A tyrosine flanked by aliphatic side chains marks the binding site on the target, a coiled coil domain-containing protein from Pseudomonadota. It belongs to a hydrophobic surface formed by helices and bordered by acidic residues.

The target sequence is: MDSKDEFVRMMHSKLDQWNNKIDALASKIDQTGDQVSTEYHQQIKVLHNKHDEVHKKLKDLEQSSEGAWEDMKVGVEIAWEDMNIGIDAAWDVIGEAINSAKSRFK

The starting design, a minibinder of 93 residues, is: SSSLSSSSGGSLSKKLKKEIIELLEEIDEALKKPDVKKSKKIINKMIKILKKADDDNDDDIKMWERLYKKAGNNEVALQFIIIHPKATLLAML

This is the structural model for those sequences.
Amino acid sequence: MDSKDEFVRMMHSKLDQWNNKIDALASKIDQTGDQVSTEYHQQIKVLHNKHDEVHKKLKDLEQSSEGAWEDMKVGVEIAWEDMNIGIDAAWDVIGEAINSAKSRFK
Amino acid sequence: SSSLSSSSGGSLSKKLKKEIIELLEEIDEALKKPDVKKSKKIINKMIKILKKADDDNDDDIKMWERLYKKAGNNEVALQFIIIHPKATLLAML
Repeated sequence: MDSKDEFVRMMHSKLDQWNNKIDALASKIDQTGDQVSTEYHQQIKVLHNKHDEVHKKLKDLEQSSEGAWEDMKVGVEIAWEDMNIGIDAAWDVIGEAINSAKSRFK
Repeated sequence: SSSLSSSSGGSLSKKLKKEIIELLEEIDEALKKPDVKKSKKIINKMIKILKKADDDNDDDIKMWERLYKKAGNNEVALQFIIIHPKATLLAML
């Protein structure tokens, strides 16, 4: 009973953190002045779409019966983990792009 | 103004320029149609080009190796990773 509510609350918090990271990532891209910023922003749209897909899965889980939600939980967890890896890597890539630009400045 | 970093018949050899142009085309294709295997090949080709262009690219090579390992087979990660070489390759031309 409480474990469905606890999972939903936890996942909403994680999805909010993703939105903040995606917005911060878009801001970092704008700081690069990089001639591939269009390509980076196209991938930001992909991240937003994937976030919306996980959010929809979570909404469906929230509205499901107690017997159905545990199977749906697995799908949400898998989708979240795939996205989390992608966002973390994107953050590192943009950080390295900024460092590379500074190195060329010297 | 212009920085001459190499004396081997110009800034870049004709062969190396051709390799860079071909890699840029591969990157554009992989960004349009994601492919994990092709994306990993792109990263490896970028490492080879960095070694040919400048022997003092050790920090960049370590960066690419770290990113390659972190991405594993994650399509989203690889799509972000292969954008960065495009900017570098364009600057080399």

The binder's fourth helix lays Phe80 and Ile83 against this tyrosine, Tyr40, while its third helix presents Arg66 and Lys70 to the acidic border. All complex structures are predicted, and every effect on binding is computed from them rather than measured. Each binder mutant is compared with the reference, the best design so far, which is initially the starting design.

The first mutant has lysine in place of Met63 and proline in place of Val76, and is predicted to bind about as well as the reference, which stays. Lys63 forms a salt bridge with target Glu96 as binder Arg66 loses its own, so one charge pair may simply replace another. Pro76 keeps contact with target Lys50 but leaves Gly86.

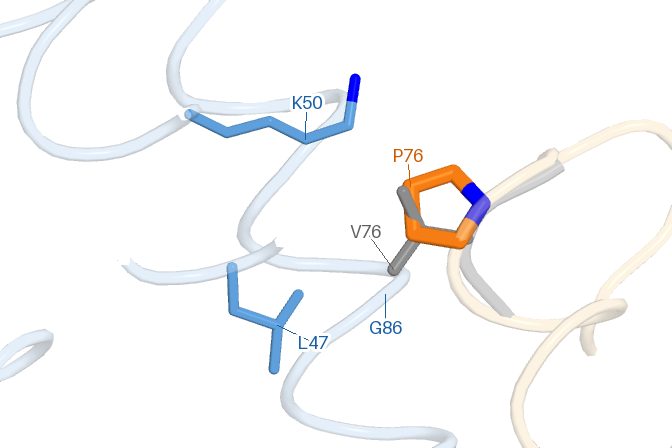
Proline (orange) in place of Val76 (gray), with target Leu47, Lys50 and Gly86 in blue. Throughout, dashed lines are the polar contacts of just the one model drawn; the description keeps to bonds found in a majority of the models.

Valine in place of Lys70, with histidine in place of Gln79, gives a poorer predicted binder. In the reference, Lys70 forms salt bridges with target Asp88 and Asp92, whereas Gln79, on the fourth helix, only grazes target Gln43. The mutant cannot be placed reliably, but valine's inability to pair with the aspartates is a plausible cost.

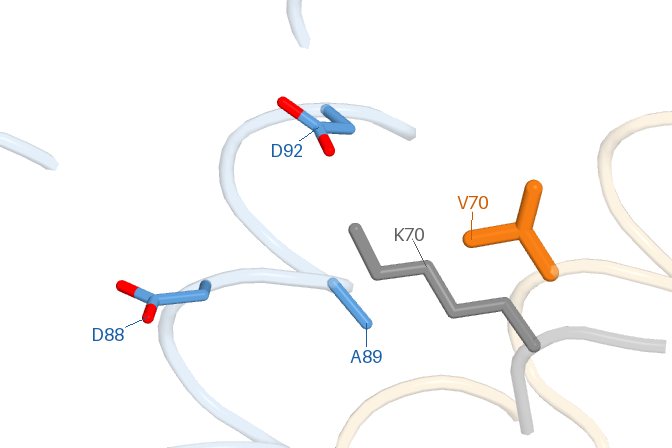
Valine in place of Lys70, beside target Asp88, Ala89 and Asp92.

Tyrosine in place of Phe80 and lysine in place of Ile83 bring a large predicted loss. Phe80 normally nestles among target Leu25, Tyr40, Gln43, Leu47 and Ala90, and Ile83 covers the adjoining patch around Val36. No dependable model emerges, although burying a hydroxyl group or a charge in these surroundings would probably be costly.

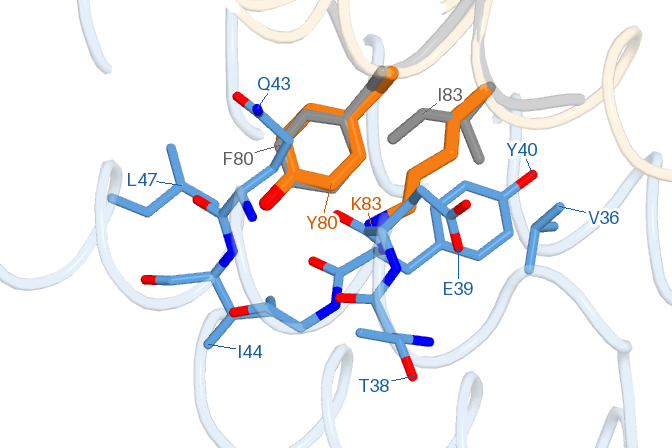
Tyrosine in place of Phe80 and lysine in place of Ile83, overlaid on the reference pose near target Val36, Tyr40, Gln43 and Leu47.

With histidine in place of Leu67 and phenylalanine in place of Ile83, the design is predicted to bind far worse, and its position on the target becomes uncertain. Leu67, on the third helix, provides a hydrophobic contact with target Val93 that histidine may reproduce poorly. Phenylalanine keeps position 83 nonpolar, but its ring may be too bulky there.

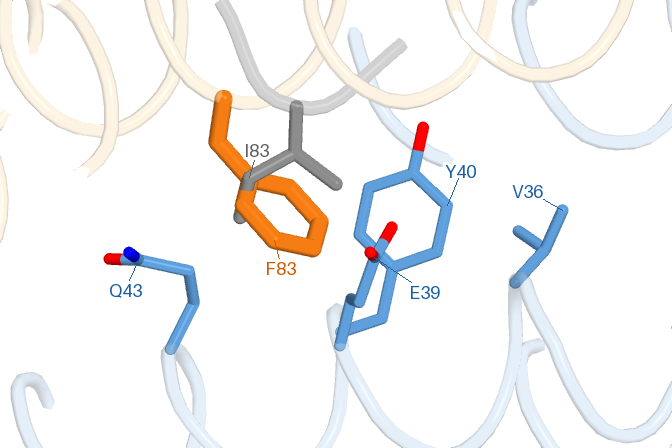
Phenylalanine in place of Ile83, with target Val36, Glu39, Tyr40 and Gln43.

The combination of leucine in place of Val76 and isoleucine in place of Lys86 is predicted to be very harmful. Val76 sits early in the fourth helix against target Lys50 and Gly86, and Lys86, farther along, pairs with target Glu39. Crowding or the missing charge could be responsible, and the model is too doubtful to distinguish them.

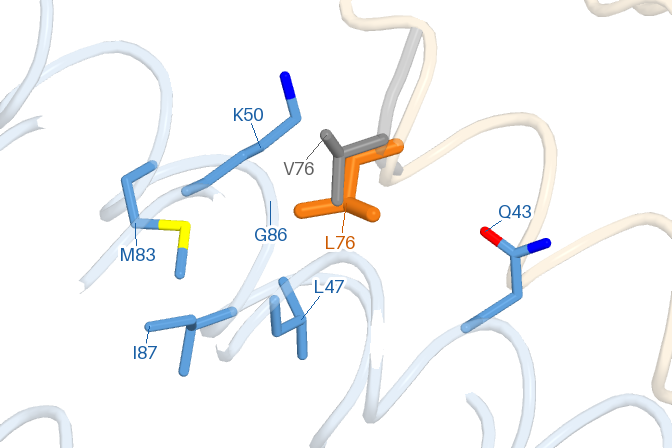
Leucine in place of Val76, overlaid on the reference pose near target Leu47, Lys50 and Gly86.

Glutamate in place of Arg66, together with arginine in place of Ile83, makes a much poorer predicted binder, with no settled orientation. Judging from the reference, the first change turns a salt bridge with target Glu96 into a meeting of like charges. The second brings a long, charged side chain to the surface of target Val36 and Tyr40.

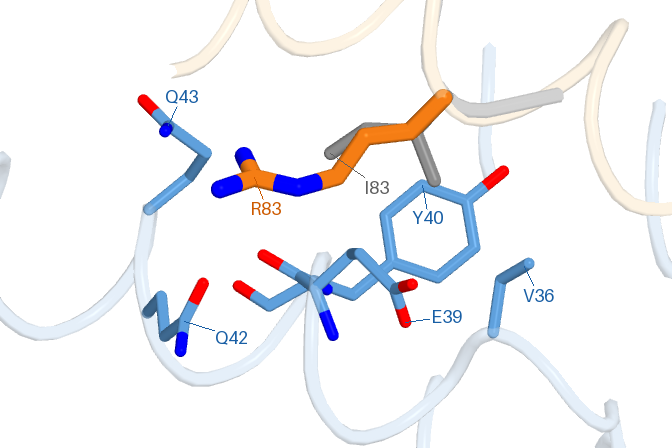
Arginine in place of Ile83, overlaid on the reference pose near target Val36, Glu39 and Tyr40.

Serine in place of Lys86 and leucine in place of Ala91 produce a large predicted loss and an unreliable complex. Ala91, near the end of the fourth helix, has only a faint contact with target Gln35 to lose, though leucine adds bulk there. Serine is short and neutral, so losing the salt bridge to target Glu39 may contribute.

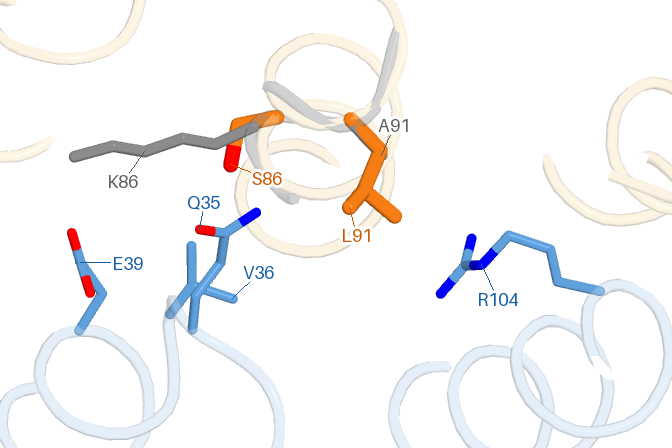
Leucine in place of Ala91 and serine in place of Lys86, overlaid on the reference pose near target Gln35, Val36, Glu39 and Arg104.

A mutant carrying alanine in place of Leu31 and arginine in place of Lys70 is predicted to bind worse. Leu31, on the first helix, scarcely reaches target Glu39, and arginine preserves the positive charge facing target Asp88 and Asp92. The old contacts do not explain the result, and the new ones are uncertain.

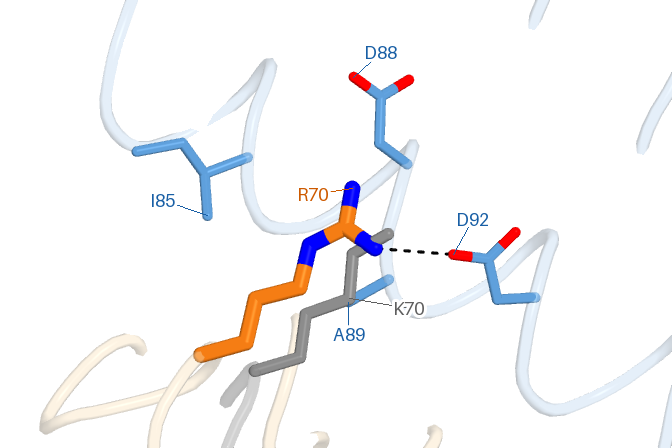
Arginine in place of Lys70, with target Ile85, Asp88, Ala89 and Asp92.

Methionine in place of Arg66 and alanine in place of Ile83 are together predicted to be harmful. Methionine cannot form the salt bridge with target Glu96, and alanine would cover less of target Val36 and Tyr40. Either could matter, but there is no trustworthy structure of the mutant to consult.

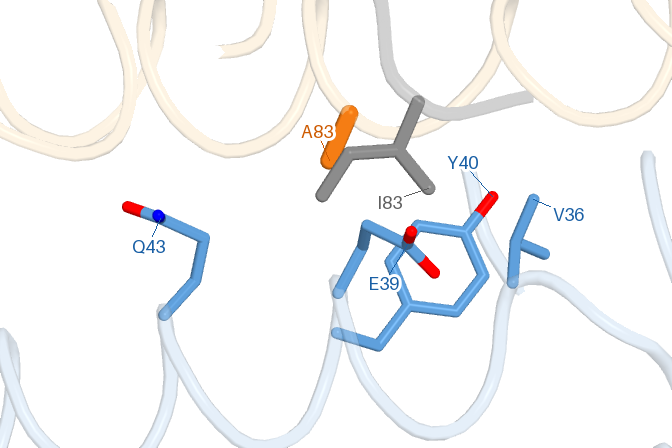
Alanine in place of Ile83, facing target Val36, Glu39, Tyr40 and Gln43.

For valine in place of Arg66 and glutamine in place of Lys86, the predicted loss is large. The changes remove the positive partners of target Glu96 and Glu39 at once, and no clear binding arrangement remains. This suggests that charge pairs at separate edges of the site help to hold the binder in position.

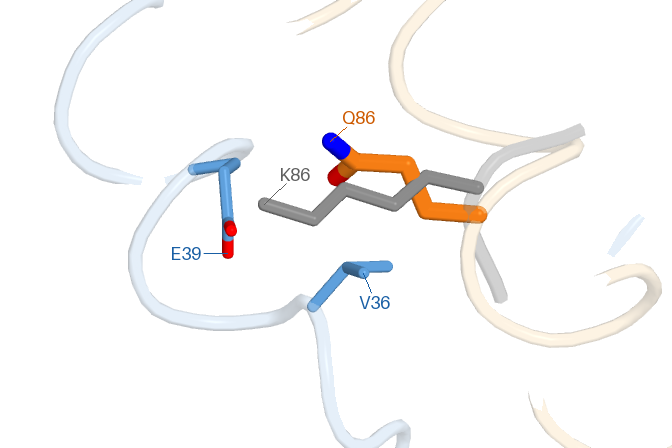
Glutamine in place of Lys86, overlaid on the reference pose near target Val36 and Glu39.

Isoleucine in place of Thr88, with glutamate in place of Ala91, gives a better predicted binder, which becomes the reference. Thr88 has no lasting partner, and Ile88 only brushes target Ser100. Glu91 reaches farther than alanine, hydrogen bonding to target Gln35 and resting against Phe105. Binder Leu31 and Gln79 also settle against target Glu39 and Gln43, respectively. The end of the fourth helix seems better anchored, although neither change is tested alone.

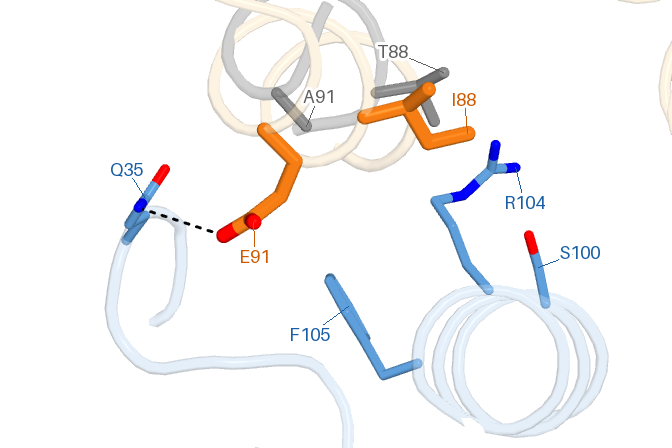
Glutamate in place of Ala91 and isoleucine in place of Thr88, with target Gln35, Ser100, Arg104 and Phe105.

With glutamine in place of Phe80 and tyrosine in place of Leu90, the design is predicted to bind far worse. Glutamine offers a polar amide where an aromatic ring fills the hydrophobic centre of the site, while tyrosine enlarges the side chain beside target Gln35. Loss of the central ring is a likely cause, but the mutant's contacts cannot be assigned with confidence.

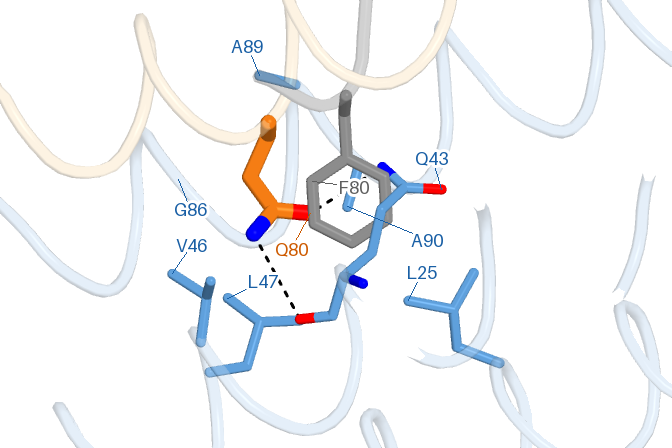
Glutamine in place of Phe80, among target Leu25, Gln43, Leu47 and Ala90.

Arginine in place of Lys70 and valine in place of Ile83 result in a predicted loss. Arg70 bridges to both target Asp88 and Asp92, whereas the lysine in this reference bridges only to Asp92. Val83 retains target Val36, Glu39 and Tyr40 as neighbours. Elsewhere, binder Phe80 gains target Ile44, and binder Gln79 loses target Gln43. Valine may fill its patch less completely, and the added salt bridge does not secure an improvement.

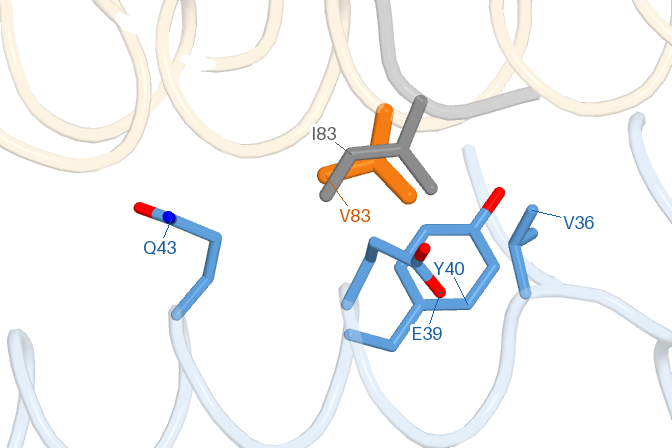
Valine in place of Ile83, against target Val36, Glu39, Tyr40 and Gln43.

Asparagine in place of Gln79 and glycine in place of Ala87 bring a large predicted gain, and both are carried forward. The shorter amide of Asn79 keeps the contact with target Gln43 and adds a hydrogen bond, while Gly87 gives up most of alanine's contact with target Val36. Binder Lys70 and Val76 gain packing against target Asp92 and Val46, respectively, Phe80 trades target Leu47 for Ile29, and binder Leu31 withdraws from target Glu39. These scattered shifts suggest that the smaller side chains let the fourth helix reseat itself.

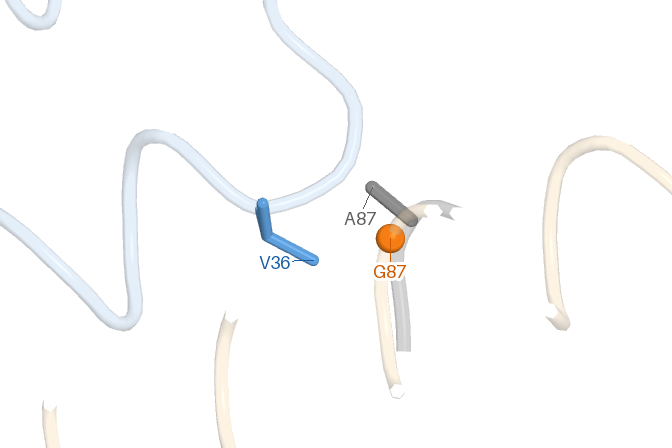
Glycine in place of Ala87, next to target Val36.

Isoleucine in place of Leu24 and glycine in place of Ala77 are predicted to be helpful, and this mutant takes over as the reference. Position 24, on the first helix, has no persistent target contact before or after. Ala77 lightly touches target Ile85, Gly86 and Ala89, and glycine skims only the last two. Binder Asp28 also comes near target Glu39, a normally unfavourable pairing, so the contacts leave the gain unexplained.

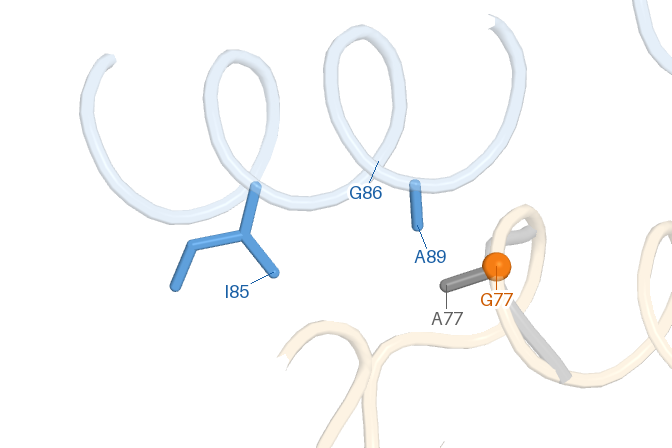
Glycine in place of Ala77, opposite target Ile85, Gly86 and Ala89.

A mutant with tryptophan in place of Gly77 and lysine in place of Ile88 is a much poorer predicted binder. Trp77 makes extensive contacts, including target Trp18, Leu47, Ile87 and Ala90, and hydrogen bonds to the target backbone at Met83 and Ile85. However, binder Asn79 loses target Gln43 entirely, binder Phe80 loses target Val93, and Lys88 lacks isoleucine's contact with target Arg104. The bulky indole may win its contacts by displacing the helix, though the lysine could share the blame.

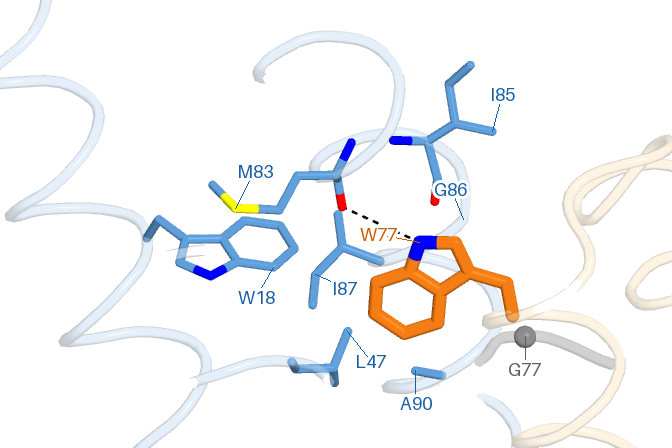
Tryptophan in place of Gly77, among target Trp18, Leu47, Met83, Ile85 and Ile87.

Glutamate in place of Asp60, combined with asparagine in place of Leu90, is predicted to be very harmful. On the third helix, Asp60 just reaches target Arg104, and Glu60 adds only a glancing contact with Ser100. Asn90 loses most of leucine's packing against target Gln35, while binder Phe80 slips from target Ile29 back to Leu47. A smaller, polar residue may loosen the end of the fourth helix, although these modest shifts only partly account for so large a loss.

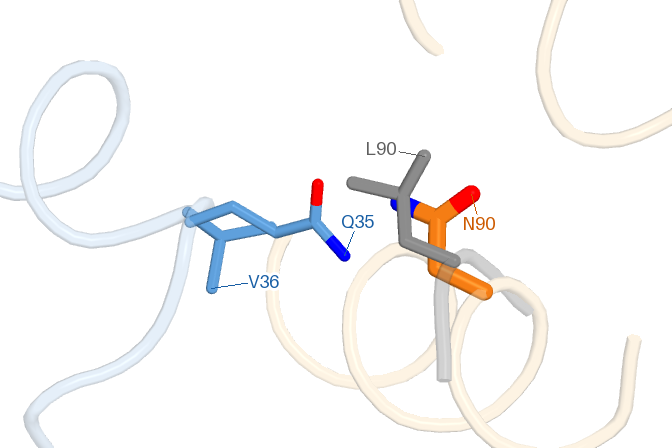
Asparagine in place of Leu90, beside target Gln35 and Val36.

The best design overall carries Ile24, Gly77, Asn79, Gly87, Ile88 and Glu91. It is predicted to bind far better than the starting design, and its interface is modelled with confidence.

Its sequence is: SSSLSSSSGGSLSKKLKKEIIELIEEIDEALKKPDVKKSKKIINKMIKILKKADDDNDDDIKMWERLYKKAGNNEVGLNFIIIHPKGILLEML

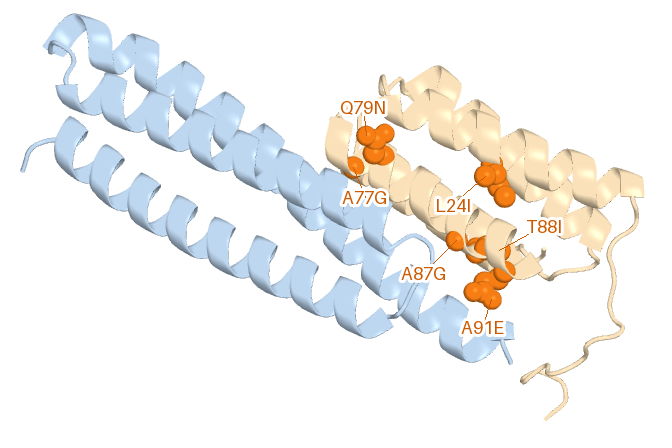
The final complex, with the target in pale blue, the binder in pale orange and the side chains that differ from the start as orange spheres.

The predictions favour a binder that lays a helix along the hydrophobic surface around target Tyr40, with phenylalanine at binder position 80 and isoleucine at 83. Around this centre, they favour positive side chains facing the acidic border: Arg66 to target Glu96, Lys70 to target Asp92 and Lys86 to target Glu39. Binder Leu67, Val76 and Leu90 supply further packing, and Asn74 hydrogen bonds to target Asp82. The predicted gains accompany hydrogen bonds from Asn79 to target Gln43 and from Glu91 to target Gln35, isoleucine at 88, and glycine at 77 and 87, where the helix runs close to the target.

Because the changes come in pairs, these individual preferences remain inferences. With that reservation, the predictions argue against added polarity at 80, a charged, aromatic or smaller residue at 83, removal of the bordering positive charges, and a bulky side chain at 77, even one that makes many new contacts.